# Side-chain choices in a minibinder against a Photorhabdus CdiI protein

A surface that mixes acidic side chains with exposed hydrocarbon poses a double problem: a binder must cover the nonpolar patches while giving partners to the polar groups it takes out of water. The site considered here, on a CdiI immunity protein domain-containing protein from Photorhabdus, was of this kind.

Target sequence: MELNRLMFAYFNQDYDIISGPELDDVINDYLDTTNEAMKKNLIQEIASFIHNSENIEKDFQALYYSSSFCPKLWDTTALEFLEHVSKKAQNFLNEHTKKDEYK

Starting 68-residue minibinder: SPPHPRPILNPKQLKIYKKFLKLAIEAHENIKALERKIGAGEDVKENTIKLDAAIEYKMQLRRDYLAQ

Structure prediction before any mutation:
């Protein structure tokens, strides 16, 4: 599951040393490492989580409380974070698909 | 800056932290190497099993550090 990999492998206590000090540094570390299929899976997993969840904030905390990511500490919500990640992944795919098609 | 400040560590605590941090950095690079192999179609079944184990190993490093 790509979302679990992002949260447990990339969002760890020392992410600022390993990936970089900003939220996007960690997300970009994932995006720069993974292939197109992994990114498409991530986007689908986020969409499925949002659609199926009765309380996104509670359900996200229940799944990822042991990761280093806490939405409140980043002045955001789980929903806003997930939508941001999905948007970044889709933008990455769009940019690389266009480049590959017209090269 | 980070969302929360880092604790001030005495010399003994700092030695333990530096050992953990070195292992965590190495574990993260191993995770990325496995992800690149899977993304390239190299031994996908075997490397997916290794990747799942590598993630658990990295999470266990942090748990072991915090228990000290």
């Amino acid at each position: 599951m790509e979302l679990n990999r992002l949260m447990f492998a990339y969002f760890n206590q020392d992410y600022d040393i390993i990936s970089g000090p900003e939220l996007d540094d960690v997300i970009n570390d994932y995006l720069d490492t993974t292939n197109e299929a992994m990114k498409k899976n991530l986007i689908q997993e986020i969409a499925s989580f949002i659609h199926n969840s009765e309380n996104i904030e509670k359900d996200f905390q229940a799944l990822y409380y042991s990761s280093s990511f806490c939405p409140k500490l980043w002045d955001t919500t789980a929903l806003e974070f997930l939508e941001h990640v999905s948007k970044k992944a889709q933008n990455f795919l769009n940019e690389h698909t266009k480049k590959d098609e017209y090269k | 800056s980070p969302p929360h400040p880092r604790p001030i560590l005495n010399p003994k605590q700092l030695k333990i932290y530096k050992k953990f941090l070195k292992l965590a950095i190495e574990a993260h690079e191993n995770i990325k190497a496995l992800e690149r192999k899977i993304g390239a179609g190299e031994d996908v079944k075997e490397n997916t099993i290794k990747l799942d184990a590598a993630i658990e190993y990295k999470m266990q490093l942090r748990r072991d550090y915090l228990a000290q």

All structures and effects on binding were computed, and none was tested by experiment. Each step edited the running best, initially the starting design, and edits were carried forward only where stated.

Step 1. R6F/L21V/K32H changed the binder's Arg6 and Lys32, which formed salt bridges to target Asp16 and Asp29, and its Leu21, which lay against target Ile17. Predicted affinity fell sharply. No reliable complex emerged, plausibly because two charge pairs had been removed together.

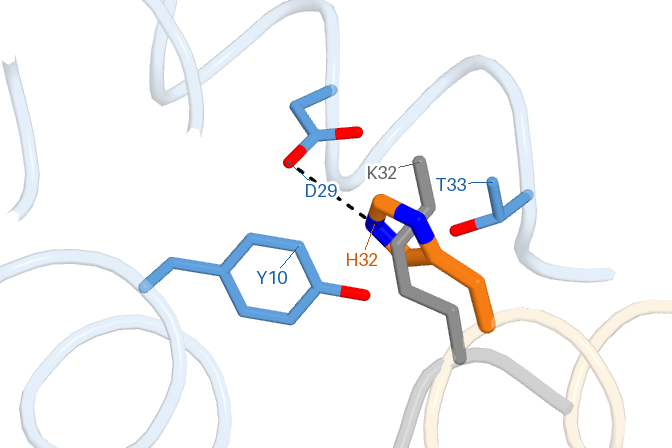
K32H near target Tyr10, Asp29 and Thr33, with the old side chain gray, the new one orange and target residues blue. The close-ups each come from a single predicted structure, whose polar contacts are dashed; the text goes by what most predictions agree on, which may be fewer bonds.

Step 2. H28L replaced a histidine in the binder's first helix that rested on target Tyr10 and Ile18 and hydrogen-bonded to Asp29. The variant ranked far lower and could not be placed with confidence. Leucine offers bulk but no side-chain hydrogen bond, suggesting that nonpolar contact alone was insufficient here.

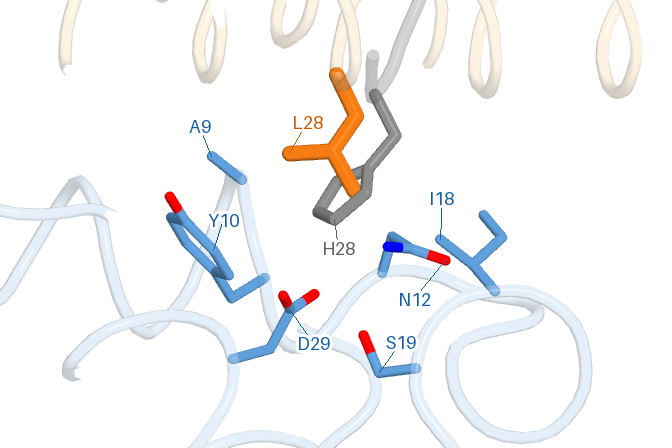
H28L among target Tyr10, Ile18 and Asp29.

Step 3. R6T/R36V/L51R altered the binder's loop arginine, paired with target Asp16, along with an arginine grazing target Thr33 and a leucine against target Arg5. Predicted affinity was much lower, and the binding geometry uncertain. The missing salt bridge or repulsion from target Arg5 could have contributed.

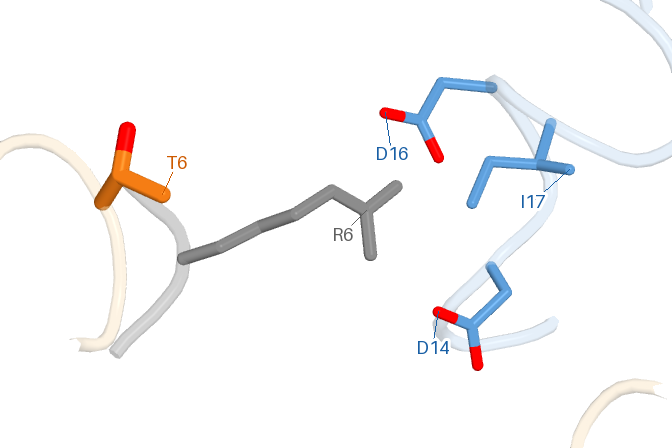
R6T beside target Asp14, Asp16 and Ile17.

Step 4. I38V shortened a side chain in the binder's first helix that touched target Met38. Predicted affinity rose, and the variant became the running best. Valine, also nonpolar and beta-branched, touched the same methionine, so the contacts did not explain the gain.

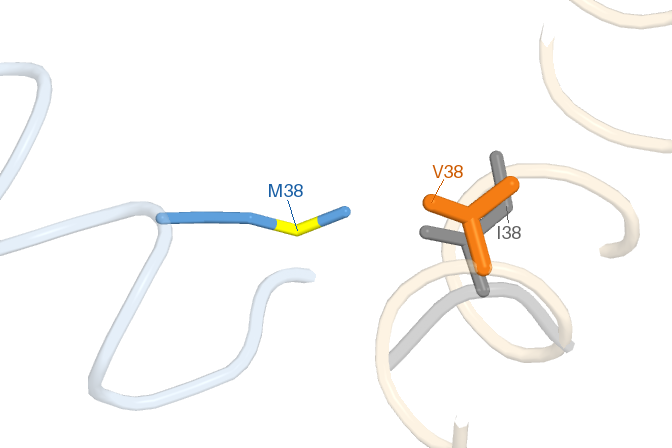
I38V next to target Met38.

Step 5. P2N/G39H/R62H changed the binder's Pro2, which had no stable partner; its Gly39, whose backbone hydrogen-bonded to target Asn35; and its Arg62, which engaged target Gln13 and Asp14. The design was far inferior by the score, with no dependable pose. Histidine may have crowded the glycine site or lacked arginine's reach.

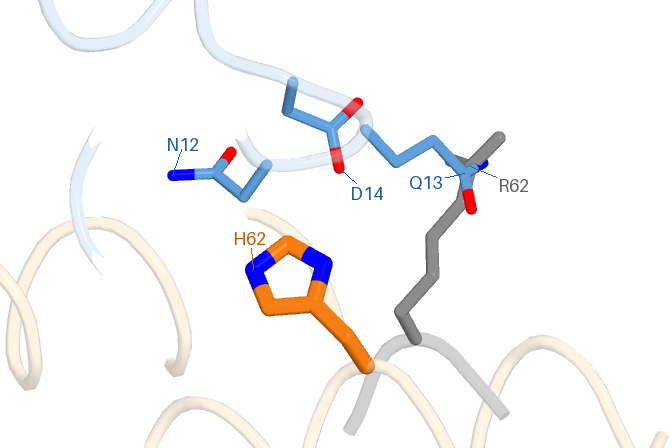
R62H with target Asn12, Gln13 and Asp14.

Step 6. K32Q/L51F replaced the binder lysine that met target Asp29 and Thr33 and enlarged the second-helix leucine beside target Arg5. Predicted affinity decreased greatly, leaving the interface unresolved. Loss of a charge pair and crowding by the ring were both possible causes.

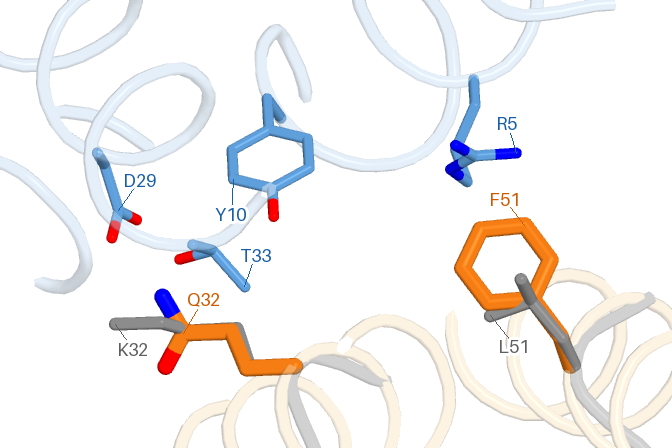
K32Q/L51F with target Arg5, Tyr10, Asp29 and Thr33.

Step 7. H28L/K58M/R62Y exchanged binder side chains that hydrogen-bonded, respectively, to the target's Asp29, Ala9 backbone and Gln13. It ranked much lower and gave no trustworthy complex. Since H28L alone had done the same, little could be inferred about the other edits.

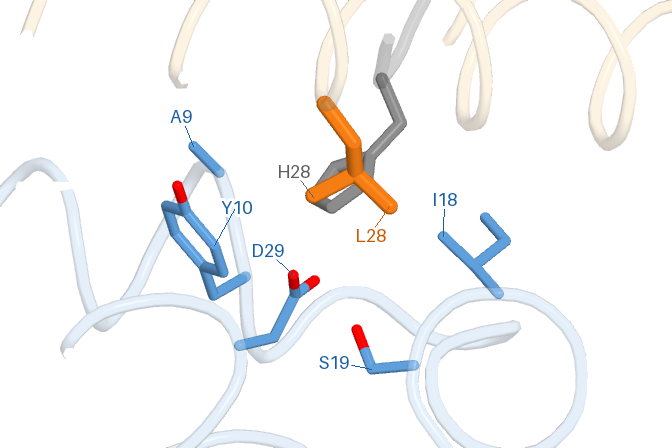
H28L near target Ala9, Tyr10, Ile18 and Asp29.

Step 8. P2R put a charge at a binder loop position without a consistent target contact. Predicted affinity was essentially unchanged. The arginine only brushed target Leu73 and Trp74, probably too lightly to matter, while binder Arg62 traded its salt bridge with target Asp14 for a hydrogen bond to the target's Ser66 backbone.

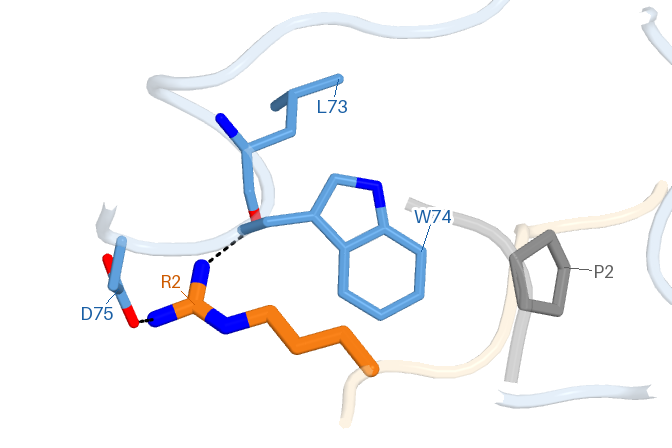
P2R near target Leu73, Trp74 and Asp75.

Step 9. H28N/E35Q/R62A edited the binder's contacts with target Asp29 and Gln13, together with binder Glu35, which paired with target Arg5 and hydrogen-bonded to Tyr10. A steep fall in predicted affinity followed, and the pose became doubtful. The amides remained polar but may have lacked the necessary geometry or charge, and alanine could not replace arginine's bonds.

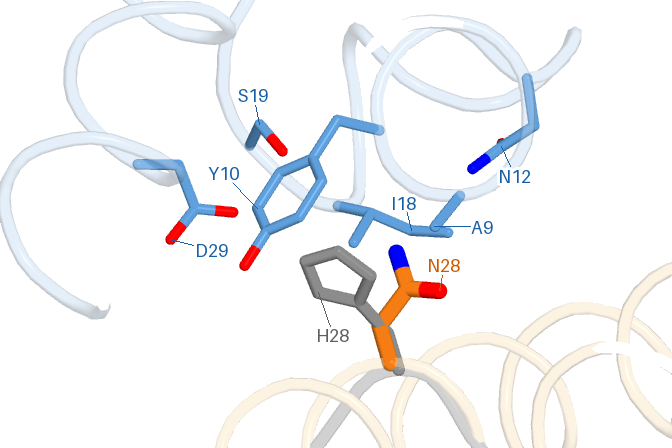
H28N amid target Tyr10, Asn12, Ile18 and Asp29.

Step 10. P3W replaced a binder loop proline lying against target Tyr15, Leu73 and Trp74. The variant ranked about level with the running best. Tryptophan kept the two aromatic neighbors but not Leu73, and binder Arg62 lost its bridge to target Asp14. The larger ring apparently offered no net benefit.

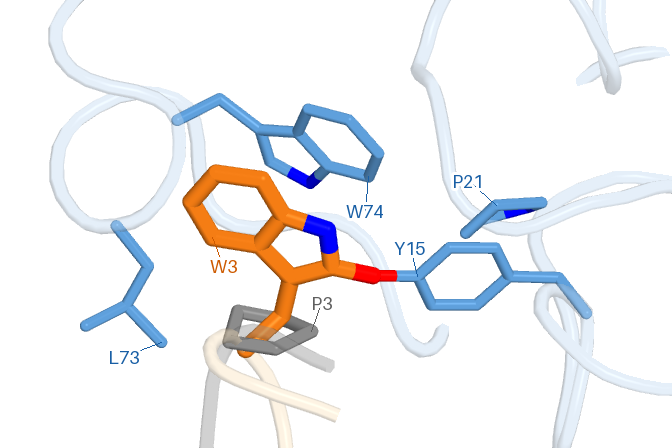
P3W with target Tyr15, Pro21, Leu73 and Trp74.

Step 11. P3F/H4K/H28Y changed that proline again, plus binder His4, which touched target Gln13, and binder His28, the partner of target Asp29. Predicted affinity was far lower, with no credible placement. Tyrosine may have been too large for the histidine site, although the loop edits could not be excluded.

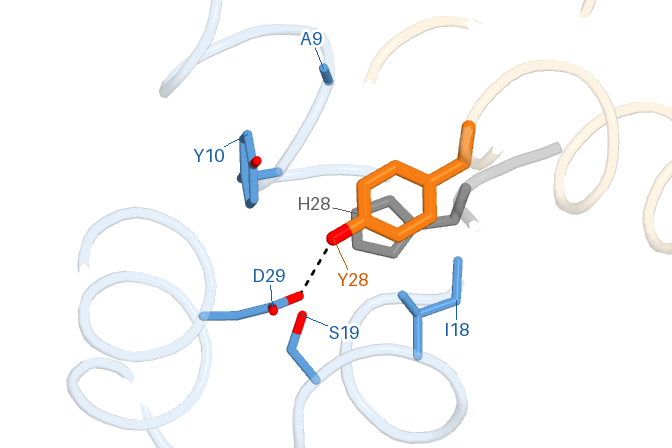
H28Y beside target Tyr10, Ile18 and Asp29.

Step 12. H4Y/K58I/R62Q replaced the binder's His4, against target Gln13; its Lys58, bonded to the target's Ala9 backbone; and its Arg62, bonded to target Gln13 and Asp14. Predicted affinity decreased. The tyrosine met target Leu73, while isoleucine and glutamine still touched target Ala9 and Gln13 but made none of the former polar bonds, a likely source of the loss.

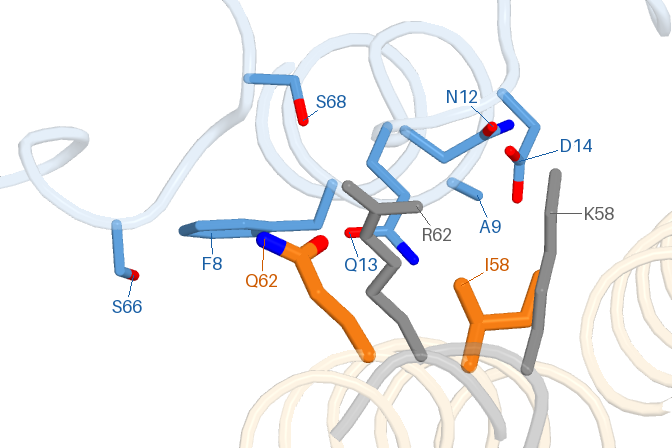
K58I/R62Q with target Ala9, Asn12, Gln13 and Asp14.

Step 13. H28N/E35V altered the binder histidine bonded to target Asp29 and the glutamate set among target Arg5, Tyr10 and Thr33. The result was greatly inferior by the score, and its contacts could not be assigned. Valine cannot reproduce a carboxylate's bonds, but its effect was inseparable from that of H28N.

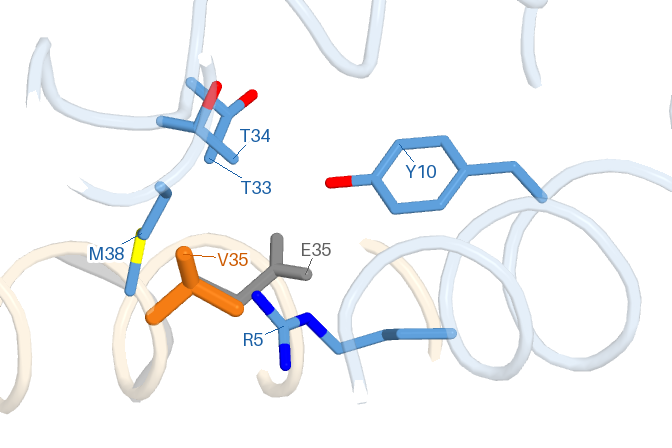
E35V among target Arg5, Tyr10 and Thr33.

Step 14. I25R/K37A changed two residues in the binder's first helix: Ile25, which grazed target Ile18, and Lys37, which had no regular partner. Predicted affinity increased greatly, and both edits were carried forward. The arginine only skimmed target Ile17 and Ile18, and the alanine made no lasting contact. Binder Phe20, Leu21 and Arg62 gained contacts with target Gln13, Ile18 and Asn12, respectively, although Arg62 lost its bonds to target Gln13 and Asp14. Altered seating may have helped, but neither edit's own contacts explained the gain.

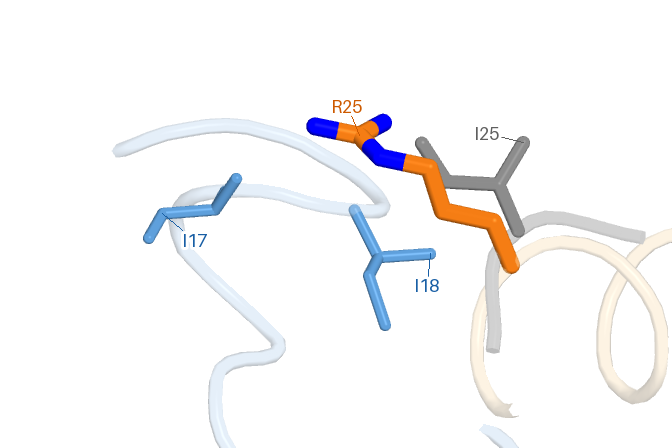
I25R near target Ile17 and Ile18.

Step 15. Y17H/F20Q/L66S replaced binder Tyr17, hydrogen-bonded to target Asp14, and binder Phe20 and Leu66, which touched target Gln13, the latter faintly. This design ranked higher and became the running best. Histidine preserved the hydrogen bond, glutamine scarcely reached target Gln13, and serine had no steady partner. Binder Arg62 gained a bond to the target's Ser67 backbone. Smaller, polar side chains may have let neighboring residues settle closer.

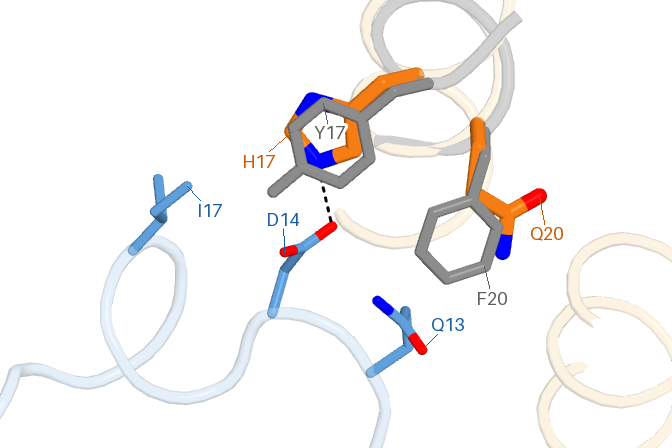
Y17H/F20Q with target Gln13, Asp14 and Ile17.

Step 16. H28N/R36N put asparagine in place of the binder histidine at target Tyr10, Ile18 and Asp29 and the arginine against target Thr33. Predicted affinity fell steeply, and no convincing complex formed in the model. Like every earlier replacement of binder His28, this suggested a need for that ring's particular shape and hydrogen bonding.

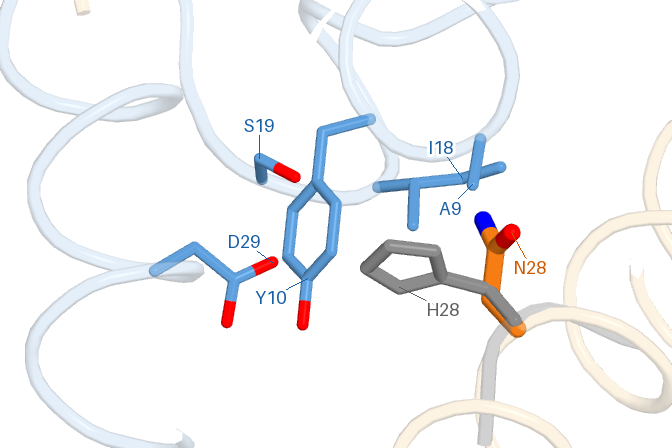
H28N with target Tyr10, Ile18, Ser19 and Asp29.

Step 17. R6V changed only the binder's loop arginine, which by then bridged target Asp14 and Asp16 and lay along Ile17. The variant ranked far lower. Valine found no stable partner, and binder His4, His17 and Ile55 also lost packing contacts, implying that the arginine anchored the loop and helped seat the helices.

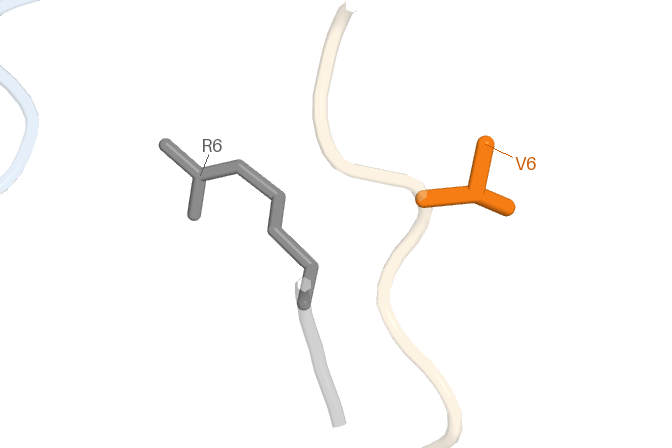
Close-up of the binder edit R6V.

Step 18. P2L/H28K/I31M changed the binder's lightly engaged Pro2, its His28 at target Asp29, and its Ile31 against target Ala9. Predicted affinity was much lower, and the arrangement indeterminate. Lysine could in principle pair with aspartate, but in this combination its charge did not appear to substitute for the ring.

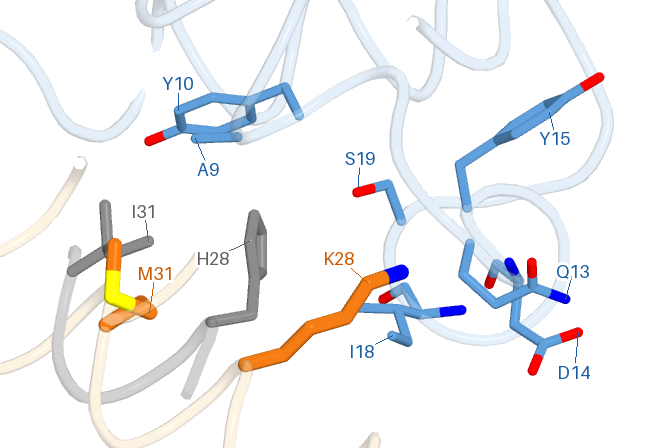
H28K/I31M near target Ala9, Tyr10 and Ile18.

Step 19. R6K/L21I made conservative edits to binder Arg6, paired with target Asp14 and Asp16, and binder Leu21, against target Asp14, Ile17 and Ile18. It was inferior by the score. Lysine kept only the Asp16 bridge, and isoleucine lost Ile18. Arginine's broad guanidinium group probably spanned the two acids better, though the changed branching may also have mattered.

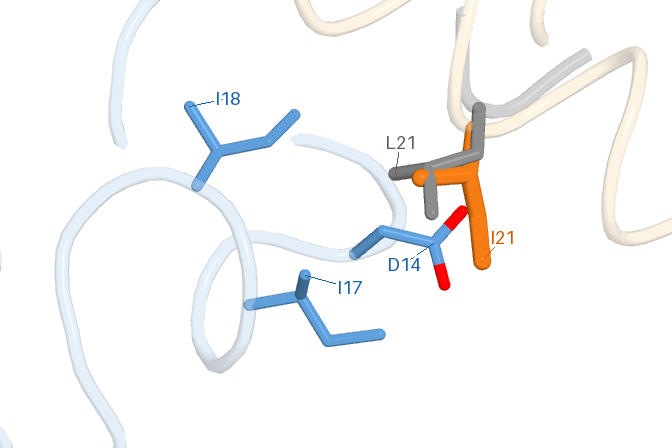
L21I beside target Asp14, Ile17 and Ile18.

The best design overall came from step 15. It carried Y17H/F20Q/I25R/K37A/I38V/L66S, ranked far higher than the start, and had a confidently modeled interface.

Final sequence: SPPHPRPILNPKQLKIHKKQLKLAREAHENIKALERAVGAGEDVKENTIKLDAAIEYKMQLRRDYSAQ

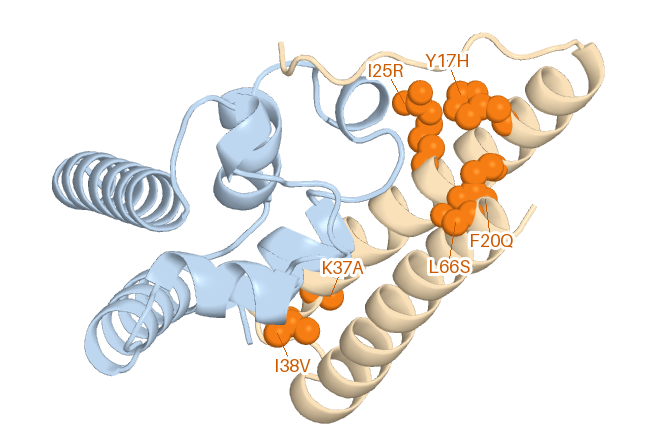
The final complex, with the target pale blue, the binder pale orange and side chains that differ from the start as orange spheres.

The predictions favored, most clearly, an arginine at binder position 6 to span target Asp14 and Asp16, and a histidine at 28 to cover target Tyr10 and Ile18 while bonding to Asp29. Combined edits gave weaker support for the binder's Lys32 opposite target Asp29, its Glu35 at target Arg5 and Tyr10, and its long hydrogen-bond donors Lys58 and Arg62, which reached the target backbone.

Around these polar contacts, the favored designs kept aliphatic side chains at binder positions 21, 31, 38 and 51, with valine preferred to isoleucine at 38. I25R/K37A and Y17H/F20Q/L66S were supported only as sets. Extra bulk at binder positions 2 and 3 brought no predicted benefit, and the results argued against replacing the binder's His28, shortening its Arg6, or giving up polar bonds for nonpolar contact alone.